The starting design is an antibody Fv modelled against the core-binding domain of an integrase from Streptomyces ambofaciens. Its light chain (LC) lies along a helical stretch of the target, while its heavy chain (HC) reaches from there to the end of another helix.

Target: YTVADAVNDWLAYGLAGRDQRTVENCTHLSQKHVIPGLGARKLRDLSAEDVDRWLAAKAQTLSTRSLQAVHSCLNRAVKRAM

Starting design: VH: QVQLQESGPGLVKPSETLSLTCTVSGFSISSGEWHWVRQAPGKGLEWLGVINYEGSAAYNTPFTSRLTISVDTSKNQFSLKLSSVTAADTAVYYCARVYRNHVDHWGQGTLVTVSS VL: EIVLTQSPDFQSVTPKEKVTITCRASQSVYRFLHWYQQKPDQSPKLLIKHASESLSGIPSRFSGSGSGTDFTLTINSLEAEDAATYYCQQDLYAPDTFGQGTKLEIK

Structure prediction before any mutation:
């Protein structure tokens, strides 16, 4: 069970009742940033260091607000999967 | 002034390796995600792959066995190697930067012809 | 892989007319579709991002609309300089894909 599995499950089932713009934004951030960066990692093997290094790299190309949104997508997907 | 410039041999023999370099001026290679796109003569645009400054790359599925994209941060460059080329690989090759989720700069393109 | 199908492939048009070009995606890409203009021997030029967002330096006669699977690029009052090939592109799902192109010629 990977981070990509958790993210895809969250996108499919965890956004019920949210408006279309929110679904679009979550889907975009997940597909462009979370899945390419961490998606292949096994969820049980994902460490805080892995996440911190990944976020530091994304900060080179993303605004602070976008980076916070990307991190929130990962956190919500992981929390739901646990 | 931001500029992307492709360079490399314009003629490559079949079965050999096509090698191109994109030189980035005006921004650091760490400022974006770096893409290769090609266009066969008279045909549409084809995405090849992407790399970031840490060397993490992703490739279009048909190219996963033949394509390598690399980055040299000390030279502010990223590169493409496409092995085992055929005439089907004849195309104009473009490098591009994605910043803030859209392409904001393109190179001018370089034609590579695969011919004996 | 998301297939983008443009219509028409080719159109010969009179200056000052309104032109519409369509792009249909094989599955929803929400608003994450972009339009490019490419003139002969030139790099692609981004016209519209995210279905309908305008860009600095692009004439106001260019506009985009649509979401999901159906998208339209509109050129209001075509000018001779608009003779070019137009591409749609999605970048939501890897791999990035382009439509096959629509070539506009001026009568």
């Amino acid at each position: 069970y990977t981070v990509a599995d958790a993210v895809n499950d969250w996108l499919a089932y965890g956004l019920a009742g949210r408006d279309q713009r929110t679904v679009e934004n979550c889907t975009h951030l997940s597909q462009k940033h979370v899945i390419p960066g961490l998606g292949a990692r096994k969820l049980r093997d994902l460490s805080a260091e892995d996440v911190d290094r990944w976020l530091a790299a994304k900060a080179q190309t993303l605004s602070t607000r976008s980076l916070q949104a990307v991190h929130s997508c990962l956190n919500r997907a992981v929390k739901r999967a646990m | 002034q931001v500029q992307l410039q492709e360079s490399g041999p314009g003629l490559v023999k079949p079965s050999e390796t096509l090698s191109l370099t994109c030189t980035v001026s005006g921004f650091s290679i760490s400022s974006g995600e770096w893409h290769w796109v090609r266009q066969a003569p008279g045909k549409g645009l084809e995405w090849l792959g992407v790399i970031n400054y840490e060397g993490s790359a992703a490739y279009n599925t048909p190219f996963t066995s033949r394509l390598t994209i690399s980055v040299d941060t000390s030279k502010n460059q990223f590169s493409l190697k496409l092995s085992s080329v055929t005439a089907a690989d004849t195309a104009v090759y473009y490098c591009a930067r994605v910043y803030r989720n859209h392409v904001d700069h393109w190179g001018q393109g370089t034609l590579v012809t695969v011919s004996s | 892989e998301i297939v983008l199908t443009q219509s028409p492939d080719f159109q010969s048009v009179t200056p000052k007319e309104k032109v519409t070009i369509t792009c249909r995606a094989s599955q929803s890409v929400y608003r994450f579709l972009h339009w490019y203009q490419q003139k002969p021997d030139q790099s692609p030029k981004l016209l519209i991002k995210h279905a309908s967002e305008s860009l600095s330096g692009i004439p106001s006669r260019f506009s985009g609309s649509g979401s999901g699977t159906d998208f339209t690029l509109t050129i209001n009052s075509l000018e001779a300089e608009d003779a070019a090939t137009y591409y749609c592109q999605q970048d939501l799902y890897a791999p990035d894909t382009f439509g096959q192109g629509t070539k506009l010629e001026i009568k």

Numbering is sequential along each chain. All structures and binding effects here are computed, and however plausible, none has been measured. Each mutant is made from, and compared with, the best design so far, and edits carry forward only where stated.

## Mutant 1

HC N101 rests against target H28 and hydrogen-bonds to H33. LC R31 lies against target R21, salt-bridges to E24 and hydrogen-bonds to N25. Suppose N to D at HC position 101 and R to Y at LC position 31 are introduced together. What happens to binding?

Result: It likely weakens greatly. No reliable pose emerges, and this pair alone cannot show which edit is responsible.

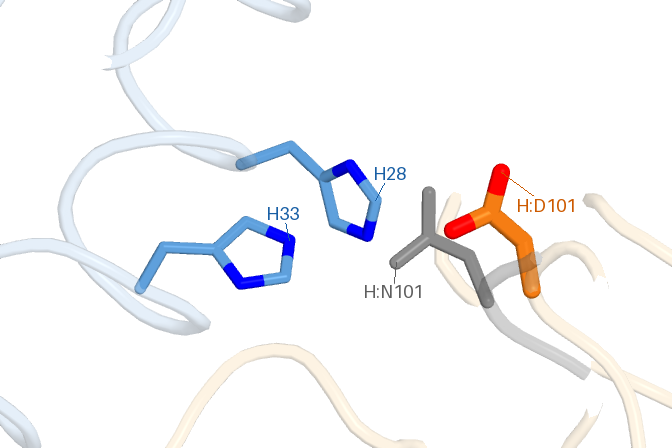
N to D at HC position 101, overlaid on the earlier pose, with the old side chain gray, the new one orange, and target H28 and H33 blue. The close-ups each come from a single predicted structure, whose polar contacts are dashed; the description keeps to bonds found in a majority of the models.

## Mutant 2

HC S30 only grazes target Q60 and T61. Is binding preserved, improved or reduced following S to N at position 30?

Result: Preserved, by prediction. Asparagine stays just as peripheral, and a new contact between HC R100 and target S63 brings no clear benefit.

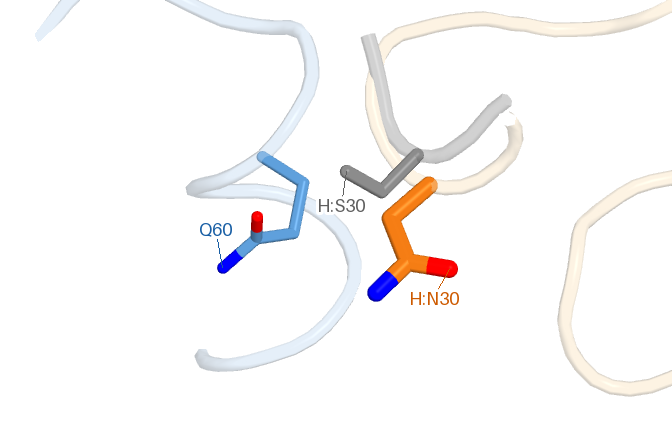
S to N at HC position 30, with target Q60.

## Mutant 3

HC N101 contacts target H28 and H33. Does N to D at position 101, on its own, reduce binding?

Result: No, predicted binding increases, and the edit is carried forward. Aspartate keeps both contacts, while HC R100 comes to rest on target S63. A charged carboxylate may accept the hydrogen bond from histidine better than a neutral amide does.

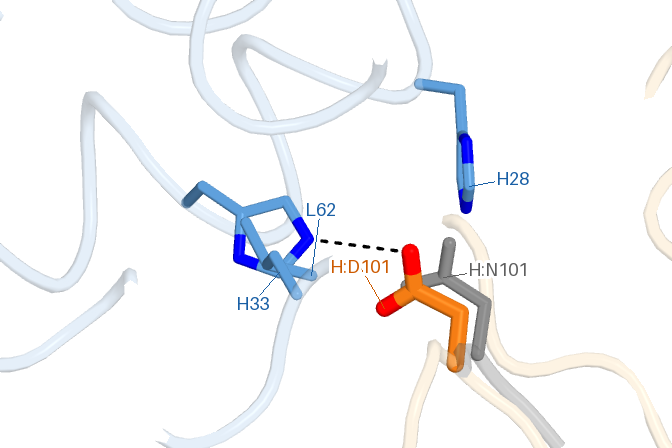
N to D at HC position 101, with target H28, H33 and L62.

## Mutant 4

LC Y30 lies against target E24 and T27. Suppose Y to I at position 30 is introduced. How does binding respond?

Result: It probably weakens. Isoleucine keeps only the contact with target T27. Packing also lapses between LC R31 and target R21, LC F32 and target E24, and HC D101 and target H28, although HC D101 and LC D91 gain contacts with target K32. The smaller, branched side chain may support this loop less well than a broad ring.

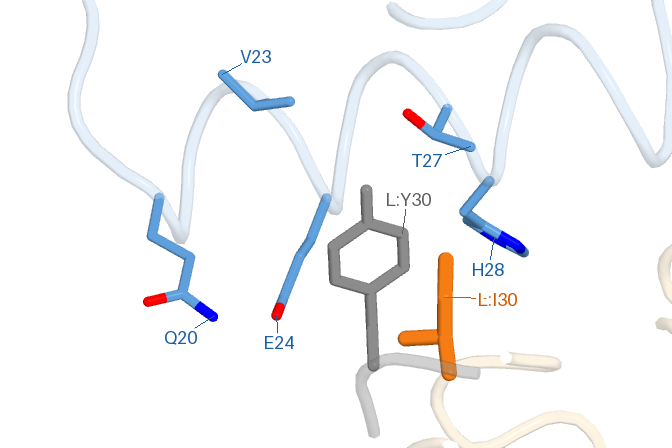
Y to I at LC position 30, with target E24, T27 and their neighbours.

## Mutant 5

HC Y53 leans on target A57 and Q60. Is binding preserved, improved or reduced following Y to F at position 53?

Result: It is predicted to be preserved. Phenylalanine stays on target A57 but loses Q60, suggesting that the hydroxyl contributes little.

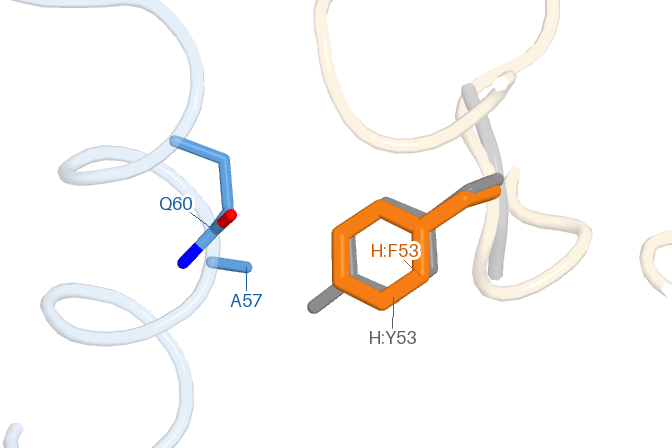
Y to F at HC position 53, with target A57 and Q60.

## Mutant 6

HC S31 makes only glancing contact with target Q60 and T61. Does S to R at position 31 reduce binding?

Result: No, computed binding improves, and the edit is kept. Arginine brushes target A59 as well as Q60 and T61, and HC R100 gains packing against target L62. Longer reach may help, but such light contacts do not fully explain the gain.

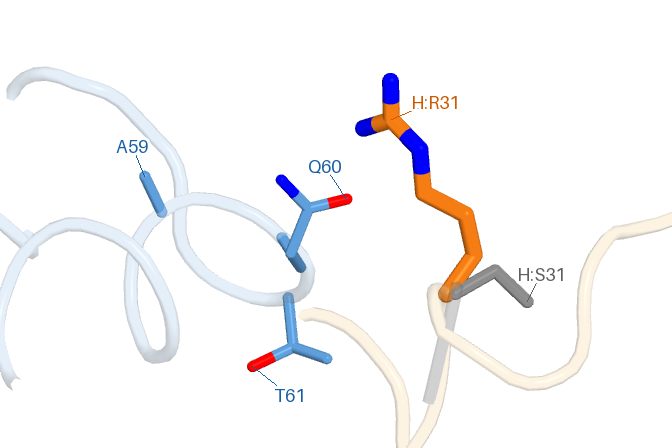
S to R at HC position 31, with target A59, Q60 and T61.

## Mutant 7

HC S30 skims target Q60 and T61, while LC R31 engages target R21, E24 and N25. Suppose S to T at HC position 30 accompanies R to Y at LC position 31. What happens to binding?

Result: It is expected to fall sharply, and the binder cannot be placed with confidence. Suspicion falls on the LC edit, which mutant 1 shares.

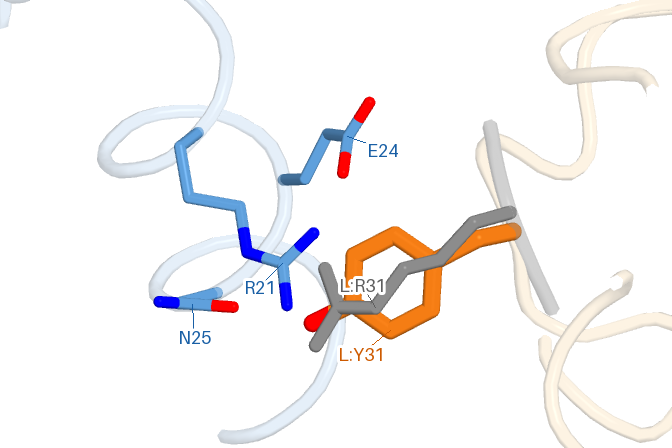
R to Y at LC position 31, overlaid on the earlier pose, with target R21, E24 and N25.

## Mutant 8

LC Y30 still covers target E24 and T27. With HC R31 now present, is binding preserved, improved or reduced following Y to I at LC position 30?

Result: Greatly reduced, in the prediction. Isoleucine reaches both target residues this time, but LC R31 loses its packing with target R21, as does LC L92 with target T27. Both isoleucine mutants disturb neighbouring contacts, so tyrosine may help position the surrounding side chains.

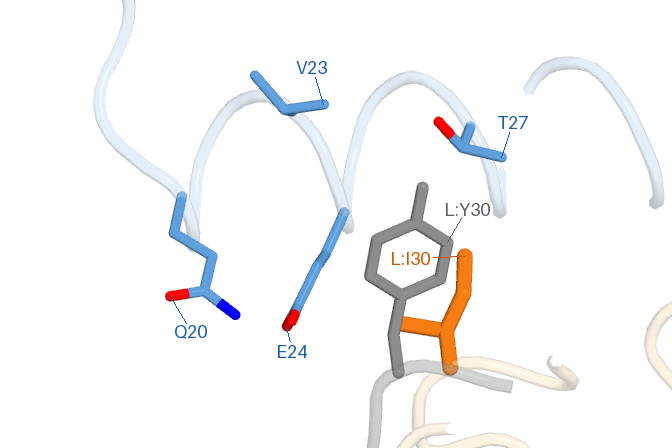
Y to I at LC position 30, with target Q20, V23, E24 and T27.

## Mutant 9

LC R31 bonds with target E24 and N25, but also sits near the like charge of target R21. Does R to Y at LC position 31, alone, reduce binding?

Result: Yes, predicted binding drops steeply, with no dependable pose. The salt bridge and hydrogen bond apparently outweigh any repulsion, and this edit could by itself account for mutants 1 and 7.

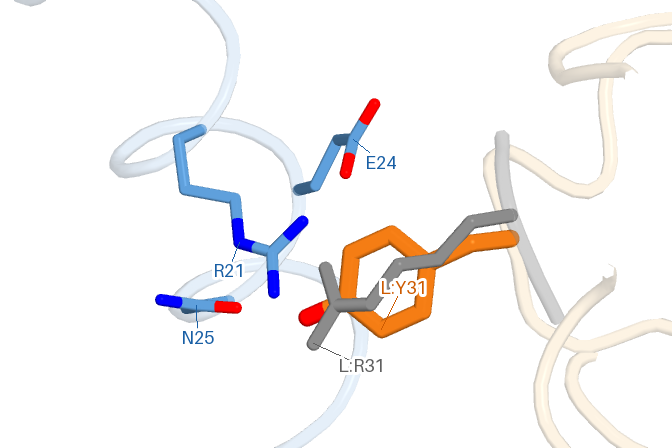
R to Y at LC position 31, placed on the earlier pose beside target R21, E24 and N25.

## Mutant 10

HC R31 lightly touches target A59, Q60 and T61, and LC L92 nestles against target T27, H28 and Q31. Suppose R to Q at HC position 31 and L to S at LC position 92 are introduced. What becomes of binding?

Result: It likely becomes much weaker, and no trustworthy pose is found. Small, polar serine probably cannot replace leucine's packing, though neither edit is tested alone.

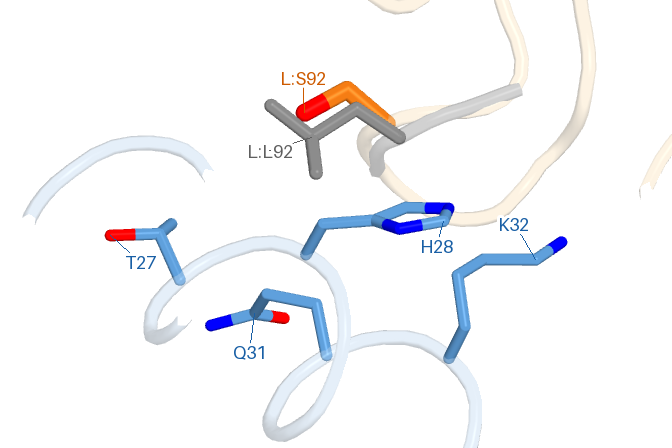
L to S at LC position 92, overlaid on the earlier pose, with target T27, H28, Q31 and K32.

## Mutant 11

HC R31 sits at the interface's edge, by target A59, Q60 and T61. Is binding preserved, improved or reduced following R to K at HC position 31?

Result: Reduced, as modelled. Lysine grazes only target Q60 and T61. Positive charge alone seems insufficient, and arginine's reach and hydrogen-bonding head may set it apart from both lysine and serine.

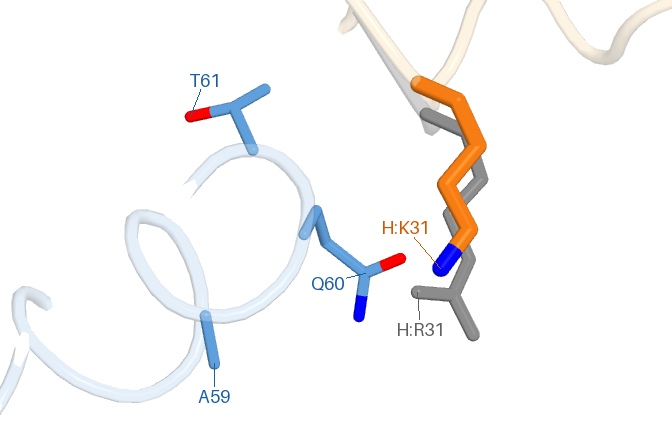
R to K at HC position 31, with target A59, Q60 and T61.

## Mutant 12

HC S30 just reaches target Q60 and T61. HC R100 shares a backbone hydrogen bond with target T61 and rests on L62 and S63. Does combining S to T at HC position 30 with R to D at HC position 100 reduce binding?

Result: No, it increases predicted binding, and both edits are carried forward. Aspartate keeps the backbone bond and the packing with target S63, and adds hydrogen bonds to target S66 and to both the backbone and side chain of S63. HC Y99 now lies against target L62 and bonds to its backbone, and HC E33 meets target T61.

Threonine merely brushes target Q60. The short carboxylate, well suited to serine hydroxyls, is the likelier contributor, but neither edit is isolated.

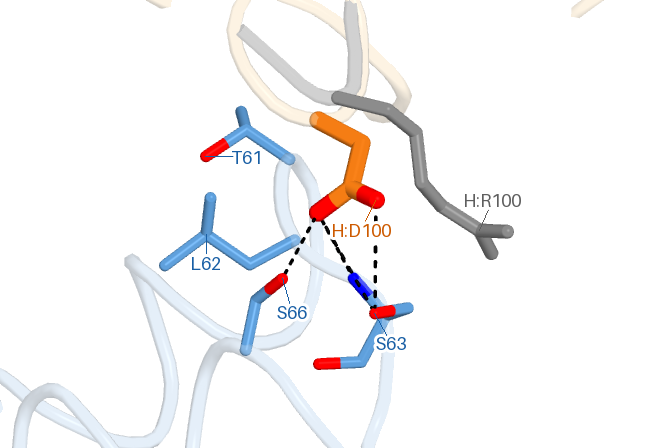
R to D at HC position 100, with target T61, L62, S63 and S66.

## Mutant 13

LC R31 still engages target R21, E24 and N25. Suppose R to Y at LC position 31 is introduced now that HC T30 and D100 are in place. What happens to binding?

Result: It probably weakens greatly. A pose does form, with tyrosine against target H28, but arginine's contacts are gone. HC E33 loses its salt bridge to target K58, and HC D101 its packing with target H28 and H33. Along with a new backbone bond between HC G32 and target Q60, this suggests that the whole binder shifts.

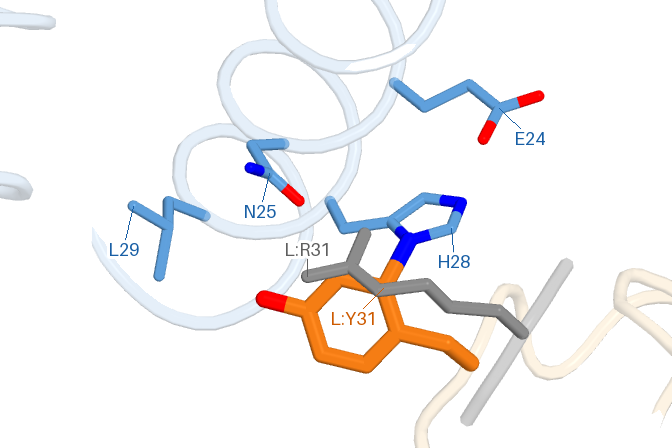
R to Y at LC position 31, with the old binder overlaid on the new pose beside target E24, N25, H28 and L29.

## Mutant 14

LC F32 presses against target E24 and H28. Is binding preserved, improved or reduced following F to N at position 32?

Result: Sharply reduced, by prediction. Asparagine touches and hydrogen-bonds to target H28, but both it and LC Y30 lose target E24. HC E33 loses its salt bridge to target K58, and HC D101 its packing with target H28. New contacts with target Q31, K32 and Q60 apparently cannot make up for the missing ring.

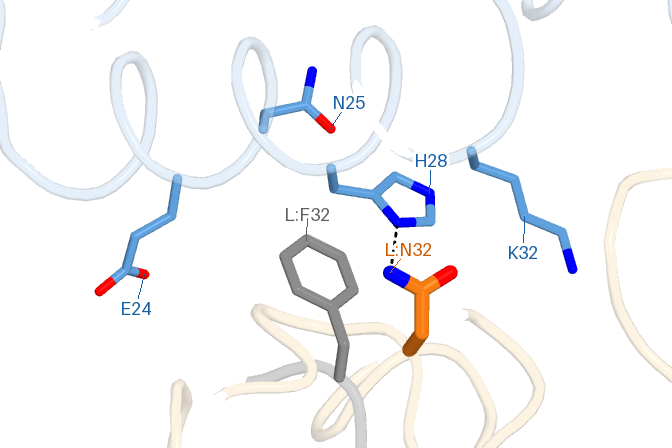
F to N at LC position 32, with target E24, N25, H28 and K32.

## Mutant 15

LC F32 contacts target E24 and H28, and LC Y93 lies on target Q31. Does pairing F to N at position 32 with Y to S at position 93 reduce binding?

Result: Yes, computed binding falls. Asparagine hydrogen-bonds to target H28, while serine makes no lasting contact. Much of the rearrangement in mutant 14 recurs, including the broken salt bridge, and HC Y53 leaves target Q60. The contacts do not explain why this drop is milder.

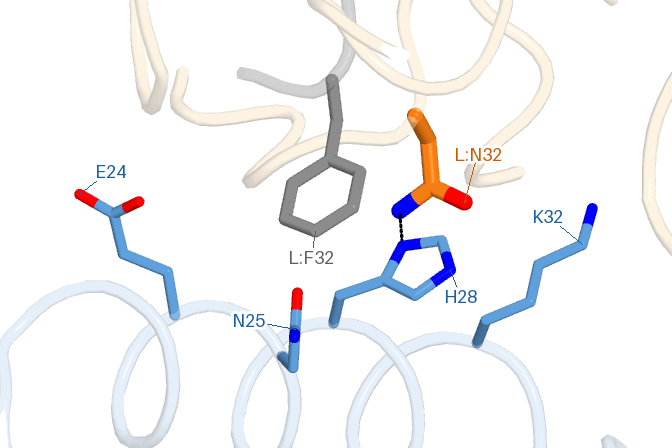
F to N at LC position 32 in the double mutant, with target E24, N25, H28 and K32.

## The final design and its target

Mutant 12 is the best overall, with a confidently modelled interface and far better predicted binding than the start. Its edits are all in HC: S to T at position 30, S to R at position 31, R to D at position 100 and N to D at position 101.

Final design: VH: QVQLQESGPGLVKPSETLSLTCTVSGFSITRGEWHWVRQAPGKGLEWLGVINYEGSAAYNTPFTSRLTISVDTSKNQFSLKLSSVTAADTAVYYCARVYDDHVDHWGQGTLVTVSS VL: EIVLTQSPDFQSVTPKEKVTITCRASQSVYRFLHWYQQKPDQSPKLLIKHASESLSGIPSRFSGSGSGTDFTLTINSLEAEDAATYYCQQDLYAPDTFGQGTKLEIK

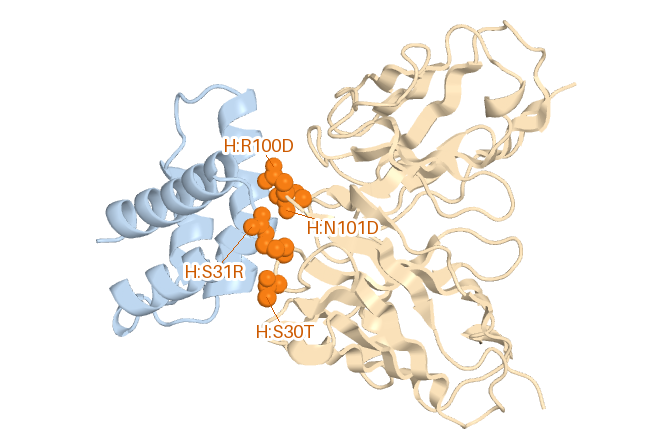
The final complex, with the target pale blue, the binder pale orange and the changed side chains as orange spheres.

Along the target helix bearing E24 and H28, the predictions favor LC R31 for its salt bridge and hydrogen bond, flanked by the aromatic LC Y30 and F32 and probably supported by hydrophobic LC L92. LC D91 and D96 engage target K32.

In HC, they favor aspartate at position 101, facing target H33, and probably at position 100, facing target S63 and S66. Arginine suits HC position 31, where it bonds to the backbone of target Q60 in the final model. HC E33 pairs with target K58, and either tyrosine or phenylalanine serves at HC position 53.

The predictions argue against tyrosine at LC position 31, lysine at HC position 31, and trading the rings at LC positions 30 and 32 for smaller side chains, even one that adds a hydrogen bond.